# Fitting a nanobody to the helices and strand of YtxJ

How can one binder satisfy a surface that is both charged and greasy? This site on YtxJ, a bacillithiol system redox-active protein from Bacillales, sets acidic side chains beside helical alanines and leucines, with a strand nearby. Covering the nonpolar patches can strip water from their polar neighbours, which then need new partners.

Target sequence: MAELKQITSEAEWEALLQGSKEKPAFLFKHSTTCPVSANAYKEYQEFATDLDKYYLIVSESRPVSNQVAEDLGIKHESPQIFLLNDGKAAWNTSHWNITEKNMKEALEENIK

Starting nanobody: EVQLVESGGGLVQPGGSLRLSCAASGFNISDYVFIHWVRRAPGKGEELVARIRLDRGATYYADSVKGRFTISADISKNTAYLQMNSLRVEDTAVYYCARYDYTITPSGITVYYPHWGQGTLVTVSS

Computed backbone of the complex, before any changes:
């Protein structure tokens, strides 16, 4: 079971997005005081994949969270998850739609 | 061998303009998502001035330079630029362009700090 990897800096975010041009990865925006986010985080932890799974904590890394939204051109939500591929978000969803089923389908539909 | 070489600095009066160049060699800038311009003023730390998404042309600026500075790139010349207009005394600094490197490990992303050349000095003085 792959361990979740936290990012805390804009430099780490930029490297993650650059790295997605070689191998896709997930990024999850987590709000630690939100029950919806706690449920989504649990789904993310339990989701089995060969891809790296990253997260940021919005309240601790707000400048990074803002940069993600600006760089991807996708409105901020919390919780929110992205499938990053080729320097862009191939897929994203938020709130109660963050489920193991939907993450699995996103991989199958967007990554070959 | 990867190199980023800055040029175009000089002495200019307040209100003046300069155009900085960052010539890349050893890699294609189009293979990277971002290139940065960073400055170091006397007695101050590093300030991110601007960055550009090379694959989309999207740009981002520090609040202190918005509306005055423009970052751009010419993929065919493997070169990034910083157009600096309406220069102020507080823009005096050594300007560097930078690219992050990284390694992915089982525990996360390890980011190497940007390559630093000698930079190009911009002095704004009457």
């Amino acid at each position: 079971m792959a361990e979740l990897k936290q990012i805390t800096s804009e430099a780490e975010w930029e490297a993650l997005l650059q790295g997605s041009k070689e191998k896709p990865a997930f990024l999850f925006k987590h709000s630690t005081t939100c029950p919806v986010s706690a449920n989504a985080y649990k789904e993310y932890q339990e989701f089995a994949t060969d891809l790296d799974k990253y997260y940021l904590i919005v309240s601790e890394s707000r400048p990074v969270s803002n940069q993600v939204a600006e760089d991807l051109g996708i409105k901020h939500e919390s919780p929110q998850i992205f499938l990053l591929n080729d320097g862009k978000a191939a897929w994203n969803t938020s709130h109660w739609n963050i489920t193991e089923k939907n993450m699995k389908e996103a991989l199958e539909e967007n990554i070959k | 061998e990867v190199q980023l070489v800055e040029s175009g600095g000089g002495l200019v009066q307040p209100g003046g303009s300069l155009r900085l160049s960052c010539a890349a060699s050893g890699f294609n800038i189009s293979d990277y998502v971002f290139i940065h311009w960073v400055r170091r003023a006397p007695g101050k730390g590093e300030e991110l001035v601007a960055r550009i998404r090379l694959d989309r042309g999207a740009t981002y600026y520090a609040d202190s330079v918005k509306g005055r500075f423009t970052i751009s790139a010419d993929i065919s010349k493997n070169t990034a630029y910083l157009q600096m207009n309406s220069l102020r005394v507080e823009d005096t600094a050594v300007y560097y362009c930078a690219r992050y490197d990284y390694t992915i490990t089982p525990s996360g992303i390890t980011v190497y700090y940007p390559h630093w050349g000698q930079g190009t000095l911009v002095t704004v003085s009457s």

All structures and outcomes here are computer predictions, unconfirmed by experiment. Numbering is sequential along each chain, with no antibody scheme. Each mutant is made from, and compared with, the current lead, initially the starting nanobody, whose binding loops are CDR1, CDR2 and CDR3.

## The CDR2 arginines and the surrounding loops

Q: What happens when R53S and R56Y in CDR2 join P106D and V111M in CDR3?

A: Binding is predicted to weaken greatly. Originally, binder Arg53 hydrogen-bonds to the backbone of target Asp71 and Gly87, and binder Val111 rests against target Ala11 and Glu12. The other edited residues only graze YtxJ. The mutant cannot be placed reliably, and no single edit can be blamed.

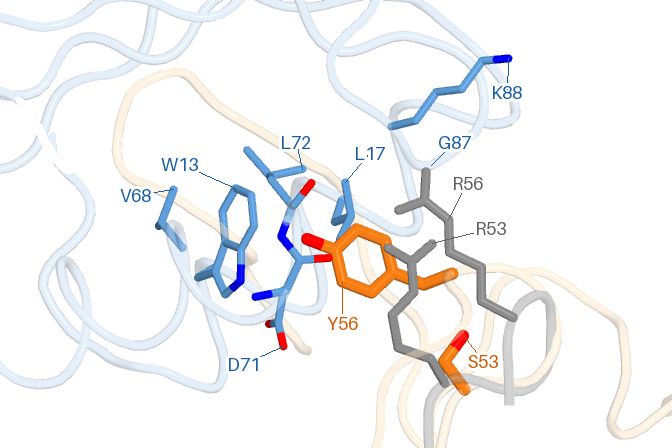
R56Y and R53S on the earlier pose, old side chains gray and new orange, with target residues including Asp71, Leu72 and Gly87 in blue. Each close-up shows one of several predicted models, with close polar atoms joined by dashes; a bond that most other predictions lack is treated as absent in the text.

Q: How about D31P in CDR1 with I104E in CDR3?

A: By the model, this mutant is far less likely to bind, and its position is uncertain. Proline may disturb the backbone hydrogen bond from binder Asp31 to target Gln18. Binder Ile104 brushes target Asp52, which could repel a glutamate.

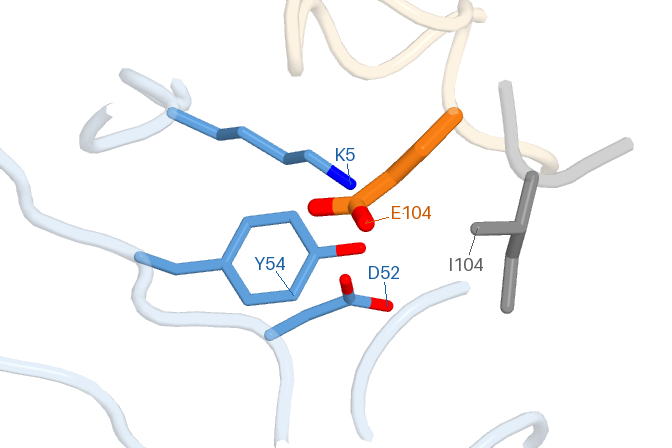
I104E on the earlier pose, near target Lys5, Asp52 and Tyr54.

Q: What do R51T and R56W do in CDR2?

A: They are expected to reduce affinity, and no dependable pose emerges. Binder Arg51 forms salt bridges with target Glu14 and Asp71, which a short, neutral threonine cannot reproduce. The bulky tryptophan may also contribute.

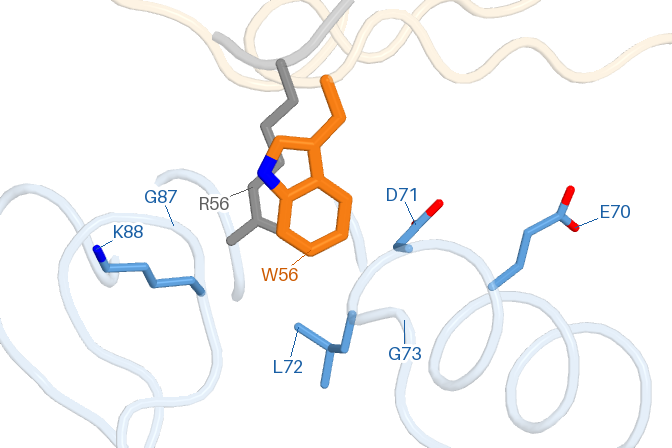
R56W beside target Asp71, Leu72 and Gly73.

Q: Does Y112S in CDR3 matter?

A: Predicted binding is about unchanged, and the edit is not kept. Neither side chain steadily touches YtxJ, although binder Ile109 loses its contact with target Ala15.

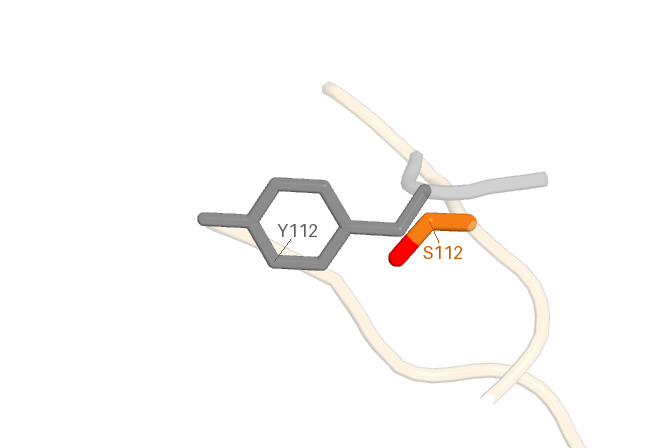
Y112S, with no target residue close enough to draw.

Q: What follows from R51N with R56Y?

A: The modelled interface deteriorates sharply, leaving no trustworthy pose. Asparagine can donate hydrogen bonds, but lacks the charge and reach that binder Arg51 offers target Glu14 and Asp71. That is a plausible cause, though the tyrosine's share is unknown.

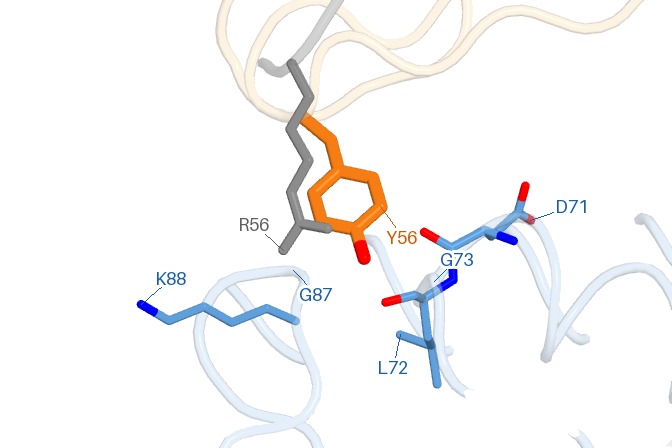
R56Y on the earlier pose, near target Asp71, Leu72 and Lys88.

Q: And R51K alone?

A: This edit is predicted to strengthen binding, and the mutant becomes the current lead. Lysine keeps the salt bridge to target Glu14 but loses the one to Asp71, while binder Phe34 parts from target Leu17 and Asp71. These contacts do not explain the gain.

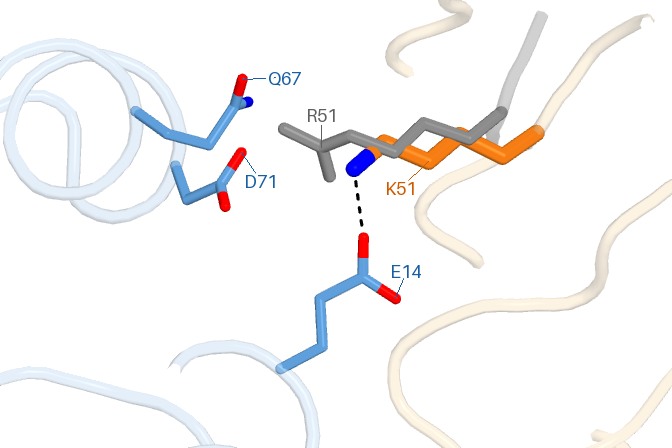
R51K facing target Glu14, Gln67 and Asp71.

Q: What comes of K51R together with S107T in CDR3?

A: The modelled interface improves, and both edits are kept. Binder Arg51 regains target Asp71, binder Phe34 recovers its packing, and binder Tyr100 gains a hydrogen bond to target Glu14, though binder Tyr60 loses one to target Asp71.

Only S107T now separates the current lead from the start, so it earns the credit for that net gain. Like serine, threonine pairs backbone to backbone with target Gln6, but its branched side chain may favor the extended shape this requires.

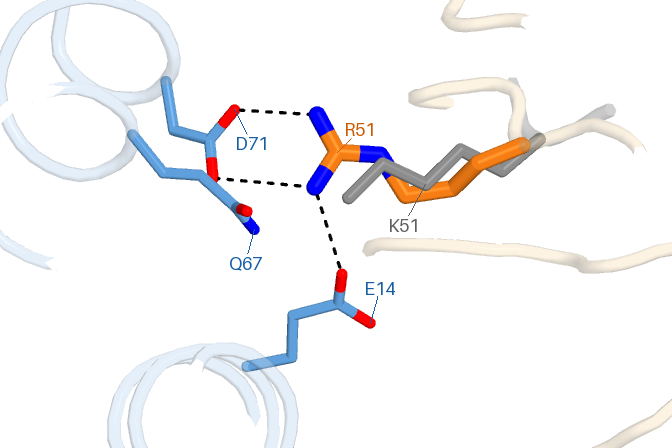
K51R facing target Glu14, Gln67 and Asp71.

## The helical face and its margins

Q: How does CDR3 respond to Y102F with T107S?

A: The pair is expected to reduce affinity. Binder Phe102 covers target Ala15, Gln18 and Gly19 as tyrosine does, but binder Ser107 loses the backbone bond to target Gln6. Binder Ile104 and Pro106 also release target Lys5, and binder Tyr100 loses its bond to target Glu14. The loop appears to loosen along the strand.

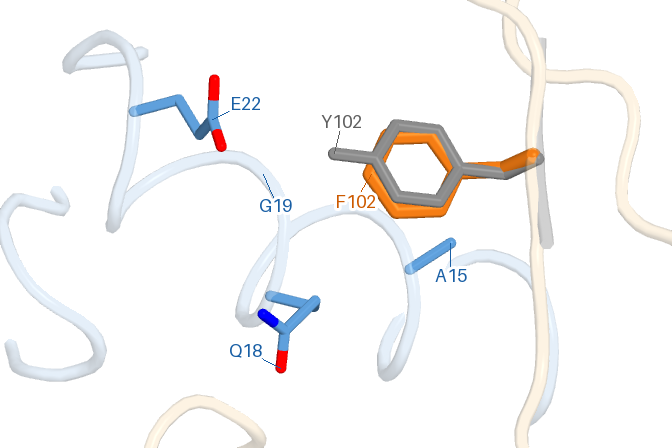
Y102F against target Ala15, Gln18, Gly19 and Glu22.

Q: What about V33K in CDR1 with R53T in CDR2?

A: Binding is predicted to weaken substantially. Binder Val33 nestles against target Leu17, Gln18 and Lys21, whereas lysine packs against Leu17 and Gly87 and bonds to the latter's backbone. Binder Thr53 loses arginine's hydrogen bonds to the target backbone. The links from binder Arg51 to target Asp71 and from binder Tyr100 to target Glu14 break too.

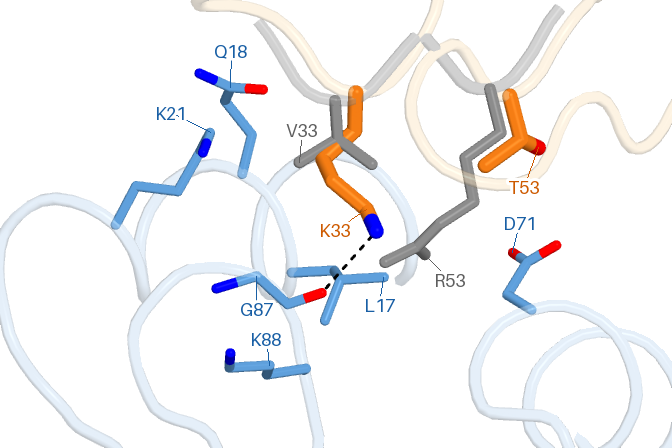
V33K and R53T among target Leu17, Lys21, Asp71 and Gly87.

Q: What does V33K do by itself?

A: It makes the nanobody far less likely to bind, by the model, with no reliable placement. The lysine is therefore damaging even with binder Arg53 intact, probably because it brings a positive charge to a nonpolar contact beside target Lys21.

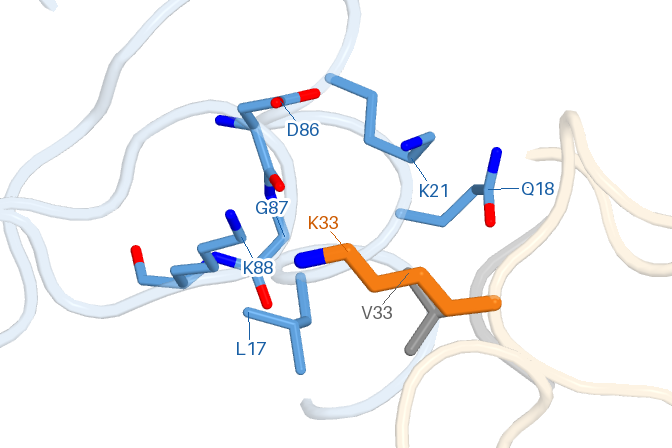
V33K on the earlier pose, near target Leu17, Gln18 and Lys21.

Q: How does R51S fare?

A: A large drop in affinity is expected, and the pose becomes uncertain. This mutant isolates binder position 51: small, neutral serine presumably leaves target Glu14 and Asp71 without their countercharge.

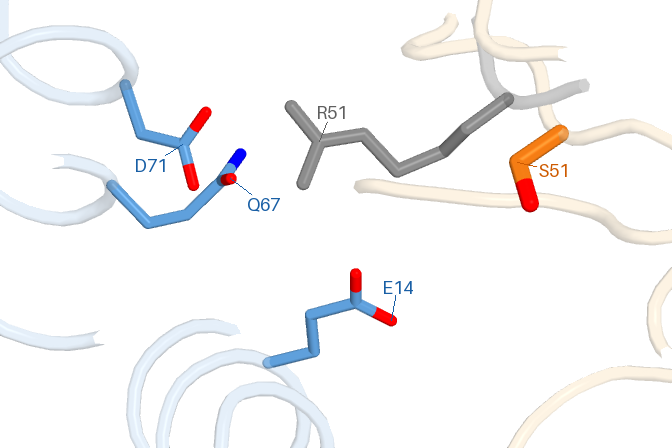
R51S facing target Glu14, Gln67 and Asp71.

Q: What is the effect of Y102F alone?

A: The modelled interface holds about steady, and the current lead stays. The ring still lies over target Ala15, Gln18 and Gly19, so the hydroxyl seems dispensable. This points to T107S as the likely liability in the earlier pair.

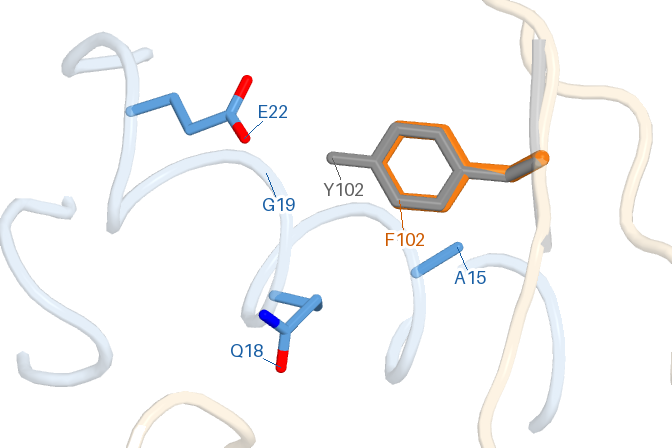
Y102F beside target Ala15, Gln18, Gly19 and Glu22.

Q: Where do R51H and R56P take the design?

A: The model finds it far less likely to bind and cannot settle on a pose. Histidine, shorter and mostly neutral, is probably a poor partner for target Glu14 and Asp71. Proline also removes the hydrogen bond that binder Arg56 makes to the target's Asp71 backbone in the current lead.

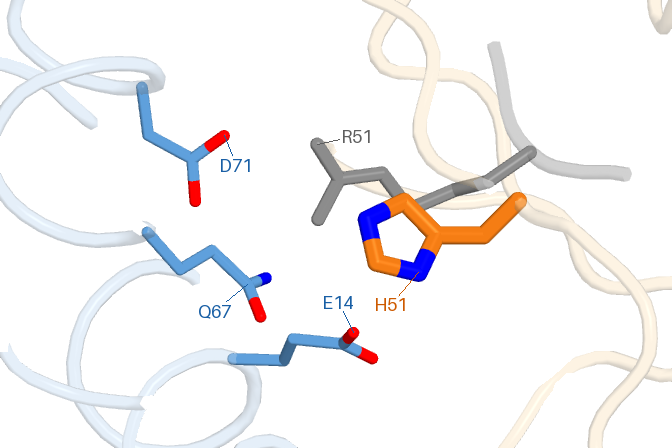
R51H facing target Glu14, Gln67 and Asp71.

Q: What does Y102L change?

A: The modelled interface deteriorates severely. Leucine touches target Ala15 and Gln18 but misses Gly19, suggesting that a flat ring better covers this shallow stretch of helix. Binder Tyr100, Ile104 and Thr107 also lose their respective contacts with target Ala11, Lys5 and Gln6.

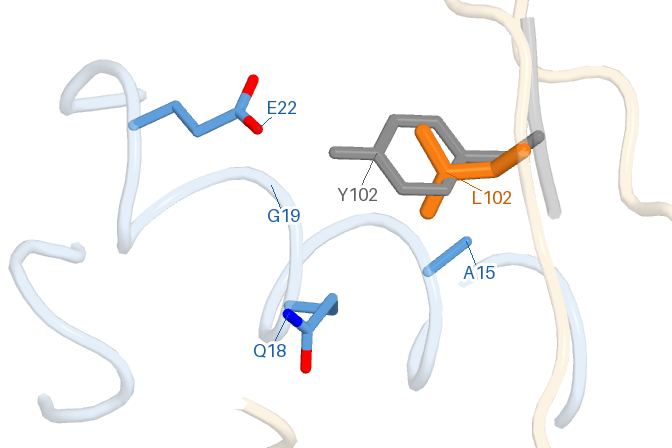
Y102L beside target Ala15, Gln18, Gly19 and Glu22.

## The strand and the rim of the site

Q: What happens with T105S in CDR3?

A: It is predicted to weaken binding. Serine keeps the backbone hydrogen bond to target Lys5, yet binder Thr107 loses its pairing with target Gln6. Threonine's extra methyl may help hold the loop in shape.

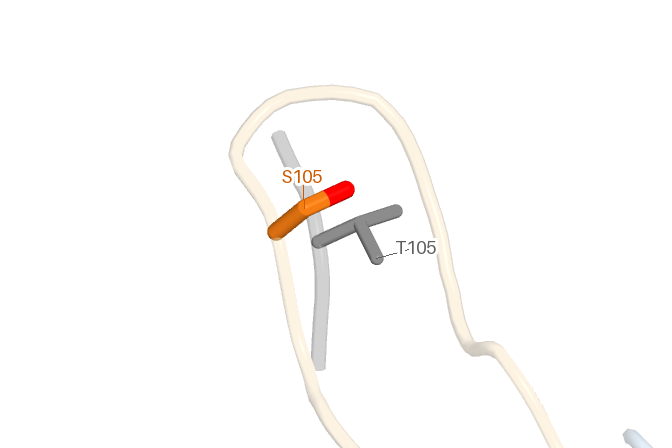
T105S, with no target residue near enough to draw.

Q: How do N28T, V33L, R56N and Y112S, spread across all three loops, act together?

A: They are expected to enhance affinity, and the mutant becomes the current lead. Binder Leu33 packs against target Leu17 and Lys21, retaining only the backbone bond to target Gln18. Binder positions 28 and 112 make no steady contact before or after. Binder Asn56 and Phe34 lose touch with target Asp71, and binder Tyr100 loses its bond to target Glu14. Leucine may fit its patch better, but no edit is isolated.

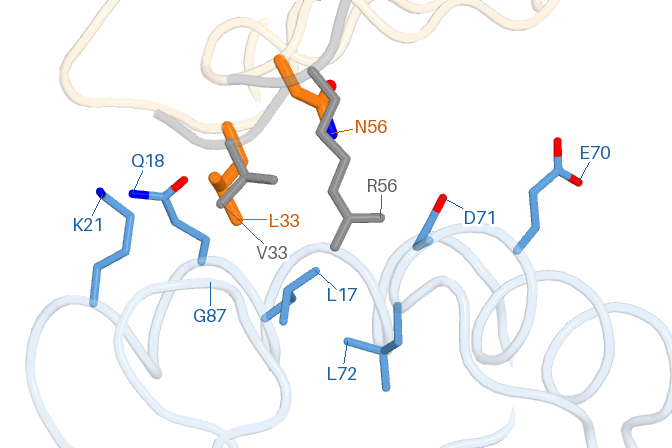
V33L and R56N with target Leu17, Gln18, Lys21 and Asp71.

Q: What about L33G in CDR1 with G108L in CDR3?

A: Binding is predicted to weaken drastically, with no credible pose. Glycine removes the side chain that meets target Leu17 and Lys21. Meanwhile, leucine adds bulk where binder Gly108 skims target Lys5, Gln6 and Tyr54. Either edit could be responsible.

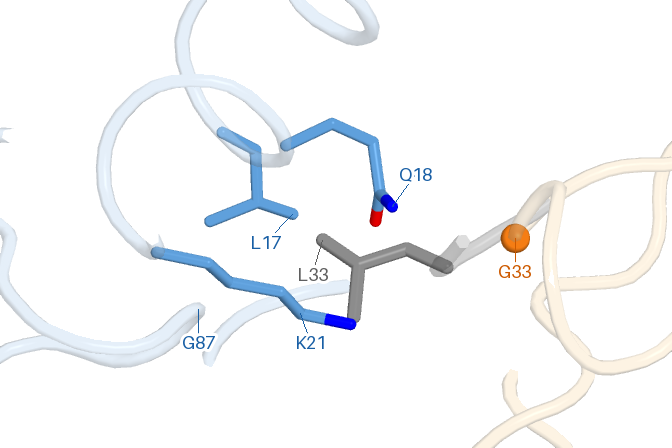
L33G beside target Leu17, Gln18, Lys21 and Gly87.

Q: What results from I29F in CDR1, A58I in CDR2, and T107S and S112T in CDR3?

A: The mutant is less likely to bind, by the model. Binder positions 29 and 112 remain without steady contacts, binder Ile58 grazes target Glu70, and binder Phe34 regains target Asp71. Binder Ser107 again loses the backbone bond to target Gln6, making it the main suspect.

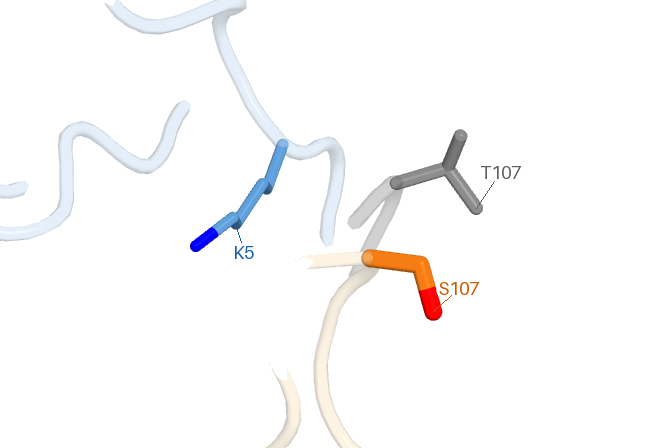
T107S next to target Lys5.

## What YtxJ wants from a binder

The best design carries N28T, V33L, R56N, S107T and Y112S. It has a confidently modelled interface and is predicted to be far more likely to bind than the start.

Final nanobody: EVQLVESGGGLVQPGGSLRLSCAASGFTISDYLFIHWVRRAPGKGEELVARIRLDNGATYYADSVKGRFTISADISKNTAYLQMNSLRVEDTAVYYCARYDYTITPTGITVSYPHWGQGTLVTVSS

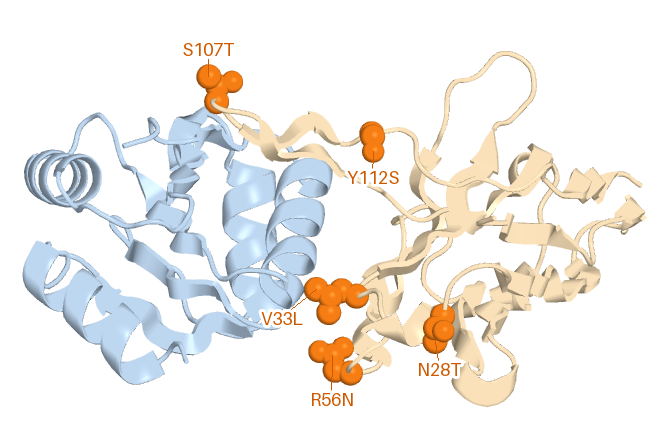
The final complex, with YtxJ pale blue, the nanobody pale orange and side chains that differ from the start as orange spheres.

The predictions favor a long, positive side chain, arginine or lysine, at binder position 51 opposite target Glu14. They favor valine or leucine at binder position 33 against target Leu17 and Lys21, and an aromatic ring at binder position 102 over target Ala15, Gln18 and Gly19. At binder positions 105 and 107, threonine seems to support backbone bonding to target Lys5 and Gln6. Binder Arg53 looks worth keeping for its bonds to the target backbone, though it is never edited alone.

On the binder, the predictions argue against a neutral residue at 51, lysine at 33, leucine at 102 and serine at 105 or 107. Position 112, which has no steady partner on YtxJ, appears to leave more freedom.